Substitutions in an antibody Fv against a Haloferax Halobacterial output domain-containing protein

The target is a Halobacterial output domain-containing protein from Haloferax, and its sequence is: MPAEKVPLSIAVVEAVADAQRLDPLNLPAPLTDAVDPDALDALFRNGTGHVSFDYCGNKVTAGADGSVEVTPLKEV

The starting antibody Fv, with H: for the heavy chain, L: for the light chain and each chain numbered sequentially, is: VH: EVQLQQSGPELVKPGASVKMSCKASGYTFTDNAMHWVKQKPGQGLEWIGYILPKYGYAKYNEKFKGKATLTSDKSSSTAYMELSSLASEDSAVYYCARHDGGKPFAYWGQGTLVTVSA VL: NIMMTQSPSSLAVSAGEKVTMSCKSSQSLFHSESQKNYLAWYQQKPGQSPKLLIYWASTRASGVPDRFTGSGSGTDFTLTISSVQAEDLAVYYCHQNIKTNTFGGGTKLEIK

Every structure and every binding verdict below is computed; none comes from an experiment.

The first variant makes two light-chain substitutions: L:histidine 31 to asparagine in CDR-L1 and L:threonine 100 to glycine in CDR-L3. In the parent sequence, the side chain of L:His31 hydrogen-bonds to the backbone of the target's Gln20 and rests against Leu22. L:Thr100 uses its own backbone to hydrogen-bond to Asp23. Is this pair an upgrade over the parent sequence for predicted binding?

Result: No, it's a predicted sideways move, and the parent sequence stays as it was. Both new residues keep the contacts of the old ones. Asparagine is polar like histidine, which probably lets it stand in at position 31, while the bond at position 100 never depended on the threonine side chain.

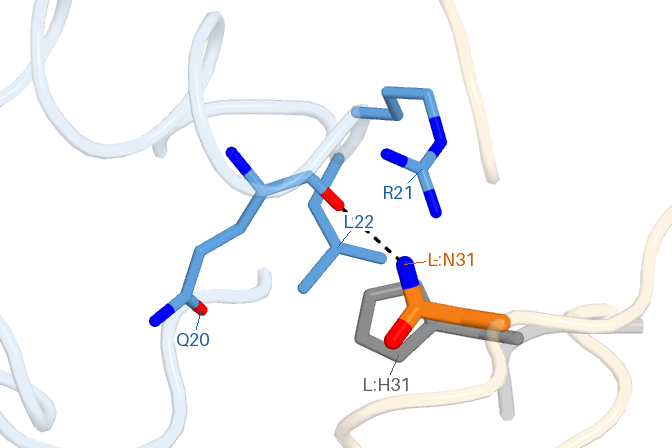
L:histidine 31 to asparagine beside the target's Gln20, Arg21 and Leu22, with the old side chain in gray, the new one in orange and the target's residues in blue. The close-ups each come from a single predicted structure, whose polar contacts are dashed; some don't hold up in repeat predictions, and the text doesn't count them.

The next variant changes two more CDR-L3 residues: L:asparagine 97 to tyrosine and L:lysine 99 to leucine. L:Asn97 makes a hydrogen bond from its backbone to the target's Asn26. L:Lys99 has only marginal contact with Asp18 and Asp23. Is the pair likely to strengthen binding?

Result: Yes, likely; the model predicts a clear improvement, and both substitutions are carried into the parent sequence. L:Tyr97 keeps the backbone bond to Asn26. L:Leu99 now lies against Arg21 and Leu22, and H:Tyr55 gains contact with Pro7. The fuller contact at position 99 may contribute, since an uncharged, greasy side chain suits Leu22, but the two substitutions arrive together and their shares can't be separated.

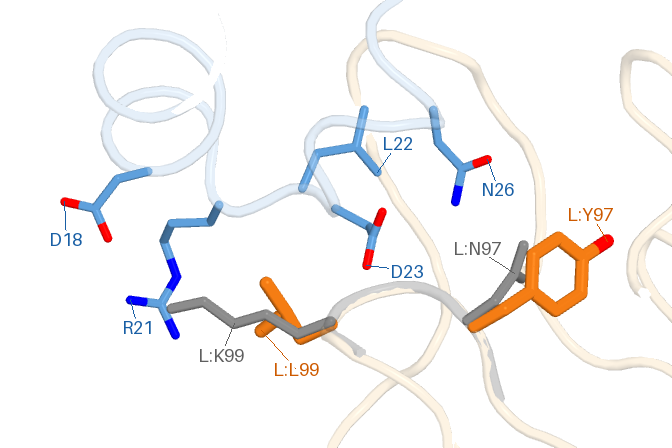
L:lysine 99 to leucine and L:asparagine 97 to tyrosine, with the target's Asp18, Arg21, Leu22, Asp23 and Asn26.

Attention moves to CDR-H2, with H:leucine 52 to phenylalanine. H:Leu52 sits against the target's Ile10, one hydrophobic side chain on another. How does this substitution look for binding?

Result: Poor; predicted binding deteriorates by a wide margin, and leucine stays. H:Phe52 loses Ile10 and has only slight contact with Leu25. Both residues are hydrophobic, so the likely problem is size: the larger aromatic ring doesn't appear to fit where leucine did.

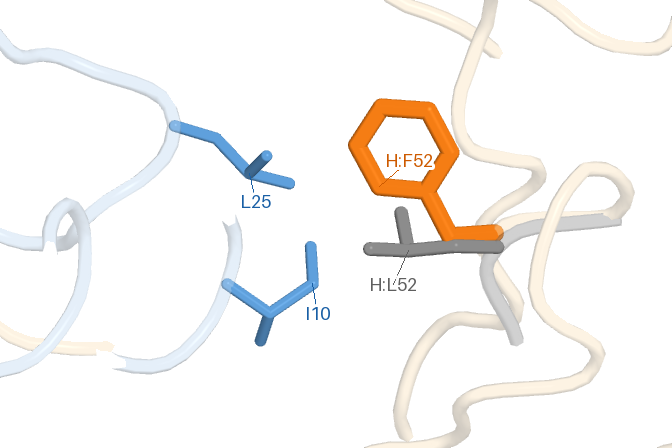
H:leucine 52 to phenylalanine, with the target's Ile10 and Leu25.

Back in CDR-L3, this variant takes L:threonine 100 to methionine. The parent residue's contribution is the hydrogen bond from its backbone to the target's Asp23. Is the substitution an upgrade over the parent sequence for predicted binding?

Result: No, it's a sideways move by prediction, so threonine remains. L:Met100 makes the same backbone bond to Asp23. A longer, greasier side chain changes little here, presumably because the contact belongs to the backbone.

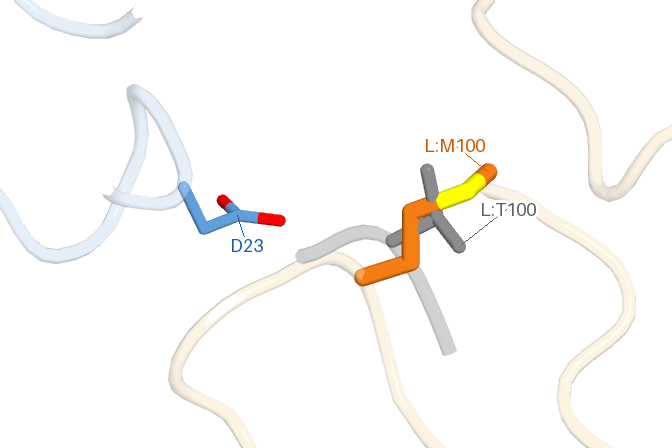
L:threonine 100 to methionine, with the target's Asp23.

Next comes L:leucine 99 to glutamine, at one of the CDR-L3 positions already altered. L:Leu99 lies against the target's Arg21 and Leu22. Is swapping it for a polar residue likely to strengthen binding?

Result: No, probably neutral; the prediction is about level, and leucine is kept. L:Gln99 covers the same two residues. Glutamine is similar in size to leucine, and its polar end is probably tolerated beside the charged Arg21.

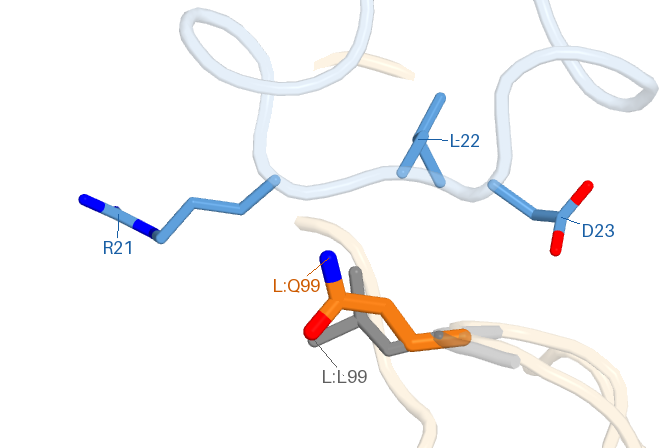
L:leucine 99 to glutamine, with the target's Arg21, Leu22 and Asp23.

This variant removes two tyrosines at once: H:tyrosine 57 to glutamine in CDR-H2 and L:tyrosine 38 to valine in CDR-L1. H:Tyr57 packs against the target's Ile10 and Glu14 and also hydrogen-bonds to Glu14. L:Tyr38 covers Leu22 and Asn26. How does the pair look for binding?

Result: Poor; predicted binding deteriorates badly, and both tyrosines stay. Neither replacement settles into a contact the model can place with confidence. Each substitution gives up a broad aromatic ring for a smaller side chain, a likely cause of the loss, though the pair doesn't reveal which tyrosine matters more.

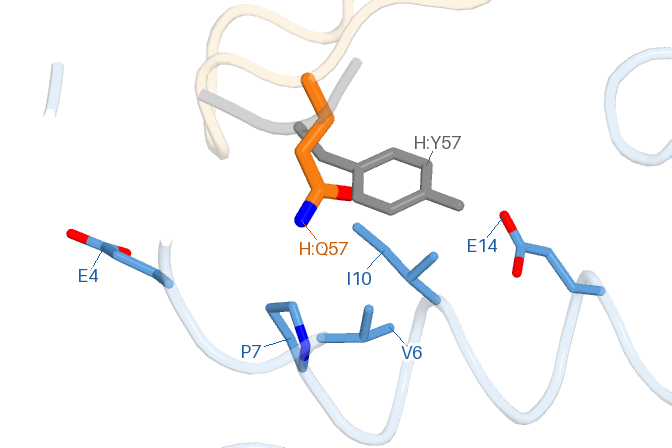
H:tyrosine 57 to glutamine, with the target's Glu4, Val6, Pro7, Ile10 and Glu14.

In CDR-L3 again, the substitution is L:isoleucine 98 to glutamine. L:Ile98 forms a backbone-to-backbone hydrogen bond with the target's Asp23. Is glutamine here an upgrade over the parent sequence for predicted binding?

Result: No, it's a predicted sideways move, and isoleucine stays. L:Gln98 keeps the backbone bond and adds contact with Leu22. Elsewhere, H:His99 gains a hydrogen bond to Asn26 and L:His31 gains one to Gln20. These additions bring no predicted benefit, and the contacts don't say why.

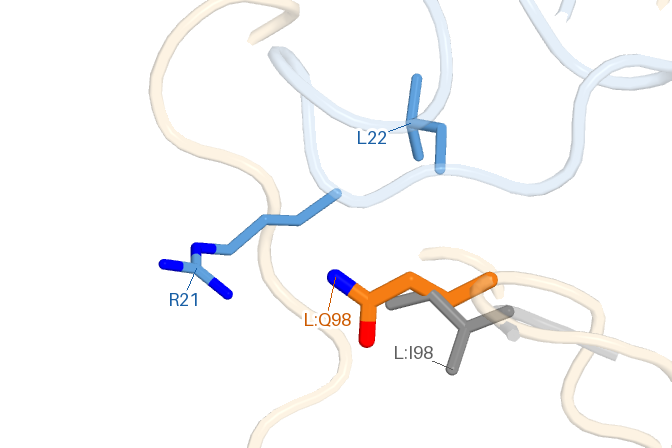
L:isoleucine 98 to glutamine, with the target's Arg21 and Leu22.

Two loops change together in the following variant: H:glycine 101 to methionine in CDR-H3 and L:isoleucine 98 to valine in CDR-L3. H:Gly101 has no steady contact with the target, while L:Ile98 holds its backbone bond to Asp23. Is this combination likely to strengthen binding?

Result: Yes, likely; predicted binding clearly improves, and both substitutions join the parent sequence. H:Met101 now packs against the target's Pro30, and L:Val98 preserves the bond to Asp23. H:His99 also packs against Leu25 and hydrogen-bonds to that residue's backbone and to Asn26. A hydrophobic side chain meeting Pro30, where glycine offered none, is a plausible source of the gain, but the variant doesn't isolate it from the change at position 98.

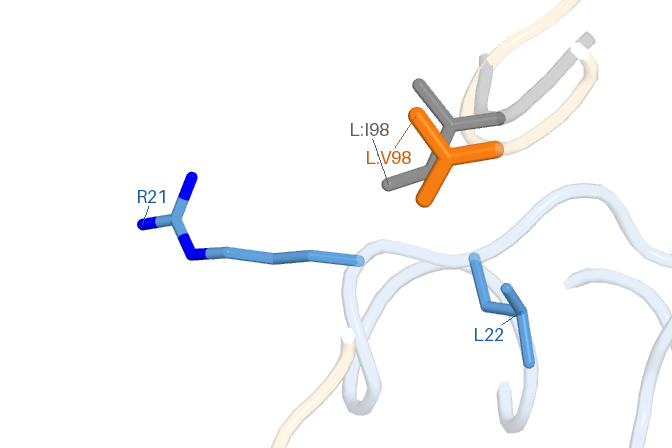
L:isoleucine 98 to valine, with the target's Arg21 and Leu22.

CDR-H2 returns with H:leucine 52 to glycine. In the current parent sequence, H:Leu52 makes only light contact with the target's Ile10 and Leu25. How does trimming it away look for binding?

Result: Poor; the predicted loss is large, and leucine stays. H:Gly52 has no contact the model places with confidence. Glycine has no side chain to offer the hydrophobic Ile10 and Leu25, so even leucine's light touch seems to count.

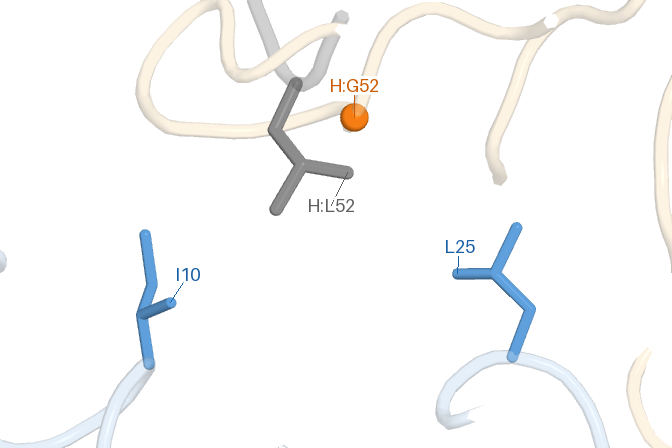
H:leucine 52 to glycine, with the target's Ile10 and Leu25.

The same position is tried with a different hydrophobic residue, H:leucine 52 to methionine, alongside L:glutamate 33 to arginine in CDR-L1. H:Leu52 lightly touches Ile10 and Leu25. L:Glu33 sits at the margin of the interface, near the target's Gln20, Cys56 and Gly57. Is the pair an upgrade over the parent sequence for predicted binding?

Result: No, it's a downgrade, and a large one by prediction; neither substitution is kept. H:Met52 actually packs against Ile10, and L:Arg33 keeps its marginal contacts while just reaching Asn58. The listed contacts don't explain the drop, and the variant can't say which substitution causes it.

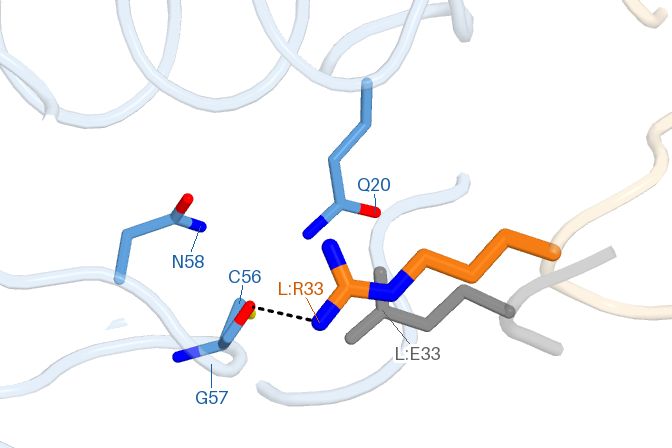
L:glutamate 33 to arginine, with the target's Gln20, Cys56, Gly57 and Asn58.

Now a CDR-H3 residue away from the target: H:lysine 103 to proline. H:Lys103 makes no steady contact with the target. Is the substitution likely to strengthen binding?

Result: Yes, likely; the model predicts a clear gain, and proline enters the parent sequence. H:Pro103 makes no steady target contact either, so the contacts don't explain the improvement. Any benefit would have to be indirect.

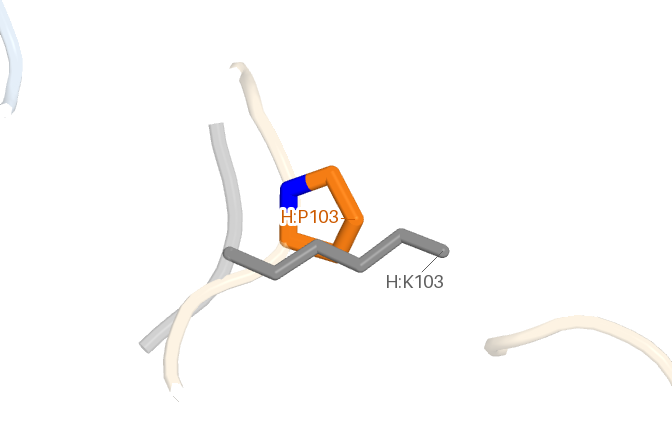
H:lysine 103 to proline, with no target residue close enough to be drawn.

Two CDR-H2 residues change next: H:tyrosine 50 to arginine and H:leucine 52 to isoleucine. H:Tyr50 packs against the target's Leu25, and H:Leu52 lightly touches Ile10 and Leu25. How does this pair look for binding?

Result: Poor; predicted binding clearly deteriorates, and both originals stay. H:Arg50 still packs against Leu25, and H:Ile52 keeps the light contacts. L:Tyr38 even gains a hydrogen bond to the backbone of Asn26, but H:Tyr57 loses its contact with Val6. A charged arginine is probably a poorer partner for the hydrophobic Leu25 than an aromatic ring, though the isoleucine may share the blame.

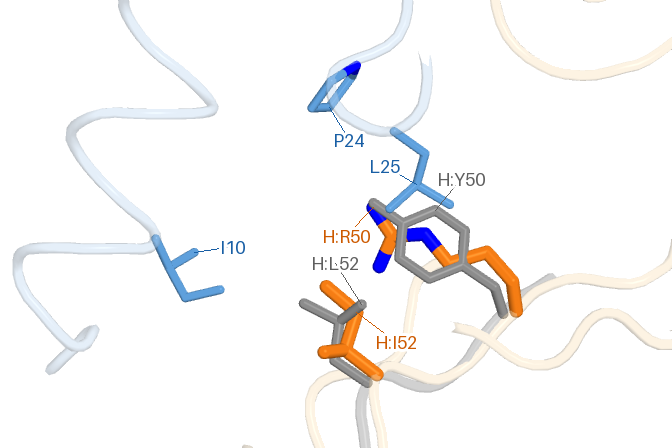
H:tyrosine 50 to arginine and H:leucine 52 to isoleucine, with the target's Ile10, Pro24 and Leu25.

This variant replaces two CDR-H2 tyrosines with valine: H:tyrosine 55 to valine and H:tyrosine 57 to valine. H:Tyr55 packs against the target's Pro7 and Ile10 and hydrogen-bonds to Ser9. H:Tyr57 packs against Val6, Ile10 and Glu14, with a hydrogen bond to Glu14. Is the pair an upgrade over the parent sequence for predicted binding?

Result: No, it's a downgrade by a wide predicted margin, and both tyrosines remain. H:Val55 still covers Pro7 and Ile10 but loses the bond to Ser9. H:Val57 merely grazes Pro7. Valine is smaller than tyrosine and its side chain can't hydrogen-bond, which fits the losses, but the two positions aren't separated.

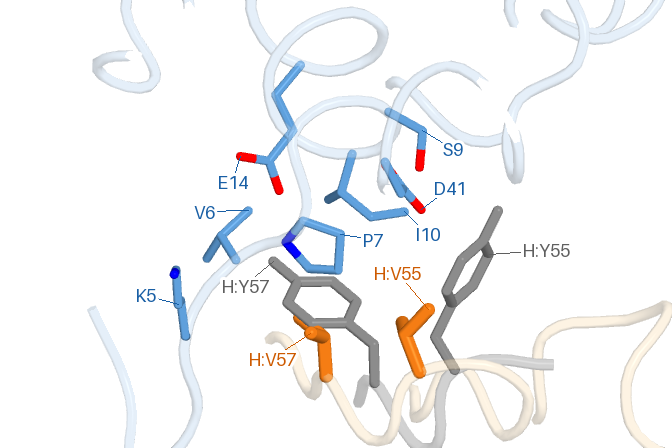
H:tyrosine 55 to valine and H:tyrosine 57 to valine, with target residues including Val6, Pro7, Ser9, Ile10 and Glu14.

Position 55 is then changed alone, from H:tyrosine 55 to aspartate. The tyrosine's contacts are the packing on Pro7 and Ile10 and the hydrogen bond to Ser9. Is a small acidic residue likely to strengthen binding?

Result: No, it probably weakens it, and the predicted loss is large; tyrosine stays. H:Asp55 retains only a slight contact with Ile10. A short, negatively charged side chain is a poor substitute for an aromatic ring against proline and isoleucine, the likely reason for the fall.

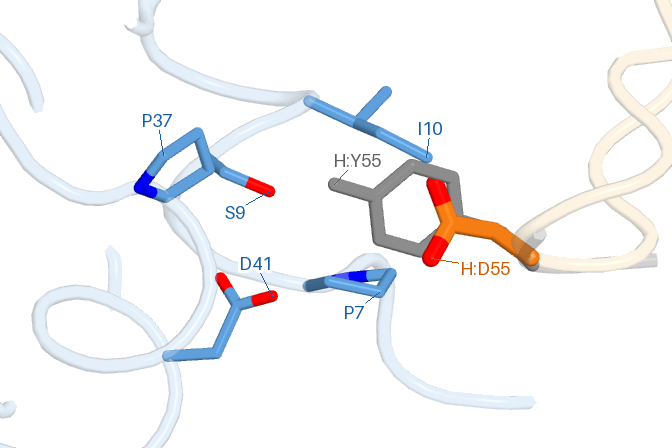
H:tyrosine 55 to aspartate, with the target's Pro7, Ser9, Ile10, Pro37 and Asp41.

A polar but uncharged option follows, H:tyrosine 55 to asparagine, combined with L:leucine 99 to histidine in CDR-L3. H:Tyr55 has the same contacts with Pro7, Ser9 and Ile10, and L:Leu99 now packs against Leu22. How does the pair look for binding?

Result: Poor; predicted binding deteriorates sharply, and neither substitution is kept. H:Asn55 only skims Pro7 and Ile10, L:His99 has a marginal contact with Asp23, and H:Tyr57 loses Val6. Both new side chains are more polar than those they replace, which probably suits these hydrophobic neighbors less well. The pair leaves their separate effects open.

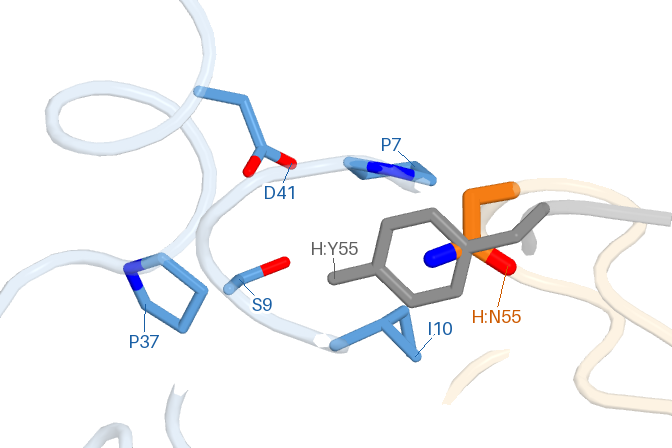
H:tyrosine 55 to asparagine, with the target's Pro7, Ser9, Ile10, Pro37 and Asp41.

In CDR-L1, the substitution is L:tyrosine 38 to tryptophan, one aromatic residue for another. L:Tyr38 packs against the target's Leu22 and Asn26. Is tryptophan an upgrade over the parent sequence for predicted binding?

Result: No, it's a downgrade, again with a large predicted loss, and tyrosine stays. L:Trp38 still packs against Leu22 and Asn26, but contacts vanish on the heavy chain: H:Tyr55 loses its bond to Ser9, H:Tyr57 its contact with Val6, and H:Met101 its packing on Pro30. The bulkier tryptophan may disturb how the rest of the antibody sits.

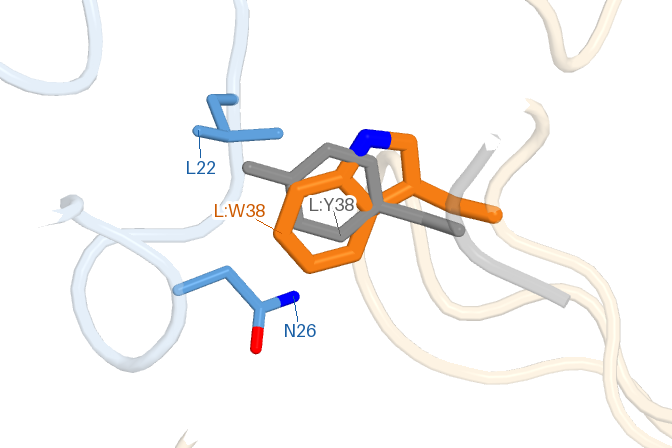
L:tyrosine 38 to tryptophan, with the target's Leu22 and Asn26.

Another acidic residue is tried in CDR-H2, H:tyrosine 55 to glutamate, together with L:threonine 100 to alanine in CDR-L3. H:Tyr55 touches Pro7, Ser9 and Ile10 as before, and L:Thr100 supplies its backbone bond to Asp23. Is the pair likely to strengthen binding?

Result: No, it probably weakens it; the predicted drop is plain, and the parent sequence is unchanged. H:Glu55 packs against Ile10 but gives up Pro7 and the bond to Ser9, while L:Ala100 keeps the bond to Asp23. The lost contacts point to position 55, where a charged chain replaces an aromatic ring, though the variant alone doesn't prove it.

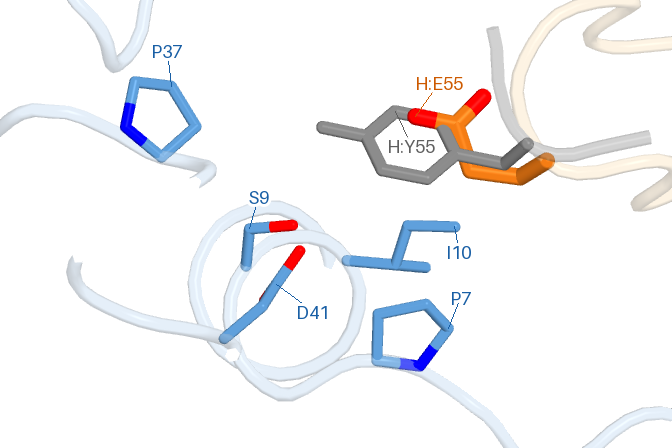
H:tyrosine 55 to glutamate, with the target's Pro7, Ser9, Ile10, Pro37 and Asp41.

Here H:tyrosine 55 to asparagine stands by itself, without the light-chain change that accompanied it earlier. The tyrosine again brings packing on Pro7 and Ile10 and the hydrogen bond to Ser9. How does the single substitution look for binding?

Result: Poor; predicted binding deteriorates by a wide margin, and tyrosine stays. H:Asn55 has only a slight contact with Ile10, and H:Tyr57 again loses Val6. The asparagine is therefore enough to cause a large predicted loss without any change at L:99, probably because it is too small and polar to replace the ring.

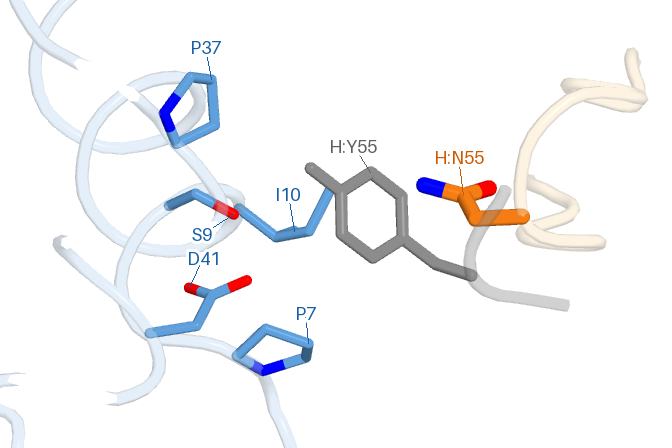
H:tyrosine 55 to asparagine as a single substitution, with the target's Pro7, Ser9, Ile10, Pro37 and Asp41.

The best design overall is the parent sequence as it now stands, carrying L:Tyr97, L:Val98, L:Leu99, H:Met101 and H:Pro103. It is predicted to bind far better than the starting antibody, with moderate confidence in its modelled interface: VH: EVQLQQSGPELVKPGASVKMSCKASGYTFTDNAMHWVKQKPGQGLEWIGYILPKYGYAKYNEKFKGKATLTSDKSSSTAYMELSSLASEDSAVYYCARHDMGPPFAYWGQGTLVTVSA VL: NIMMTQSPSSLAVSAGEKVTMSCKSSQSLFHSESQKNYLAWYQQKPGQSPKLLIYWASTRASGVPDRFTGSGSGTDFTLTISSVQAEDLAVYYCHQYVLTNTFGGGTKLEIK

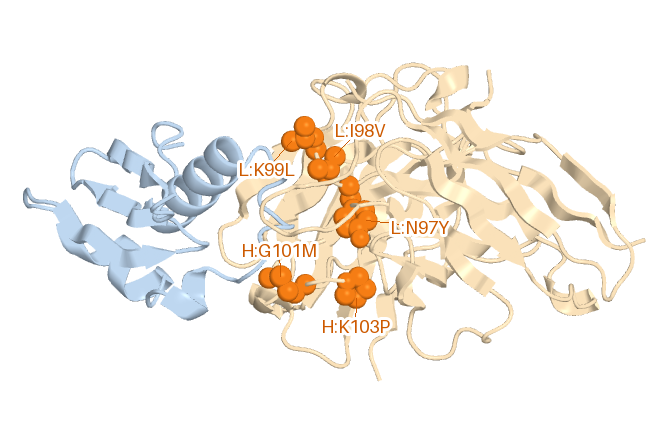
The whole final complex, with the target in pale blue, the binder in pale orange and the side chains that differ from the start as orange spheres.

What does this target want from a binder? The predictions favor a CDR-H2 rich in tyrosine. H:Tyr55 is the best-supported position: it joins packing on Pro7 and Ile10 to a hydrogen bond with Ser9, and aspartate or asparagine alone costs a great deal. H:Tyr57 plays a similar role against Val6, Ile10 and Glu14, although it is only tested alongside other changes. H:52 favors leucine. Phenylalanine and glycine each fail alone, while methionine and isoleucine fail in company, so being hydrophobic isn't sufficient. An aromatic residue at H:50 also looks preferable to arginine against Leu25, with the doubt that comes from a paired test.

On the light chain, L:38 favors tyrosine specifically, since even tryptophan is predicted to be much worse. CDR-L3 is more forgiving where its backbone does the work. L:98 and L:100 hold Asp23 through the backbone and accept several side chains. L:99 takes leucine or glutamine about equally well, and L:31 appears to accept asparagine for histidine.

In CDR-H3, a hydrophobic residue at H:101 that can reach Pro30 is worth trying, and proline at H:103 helps by prediction for reasons the contacts don't show. The final model also has H:Lys54 and H:Lys59 in salt bridges with Asp38 and Glu14. Neither lysine is tested here, but positive charge suits those acidic residues. Above all, the predictions advise against small, polar or acidic replacements for H:Tyr55, and against assuming that a substitution which keeps its local contacts will leave the rest of the interface undisturbed.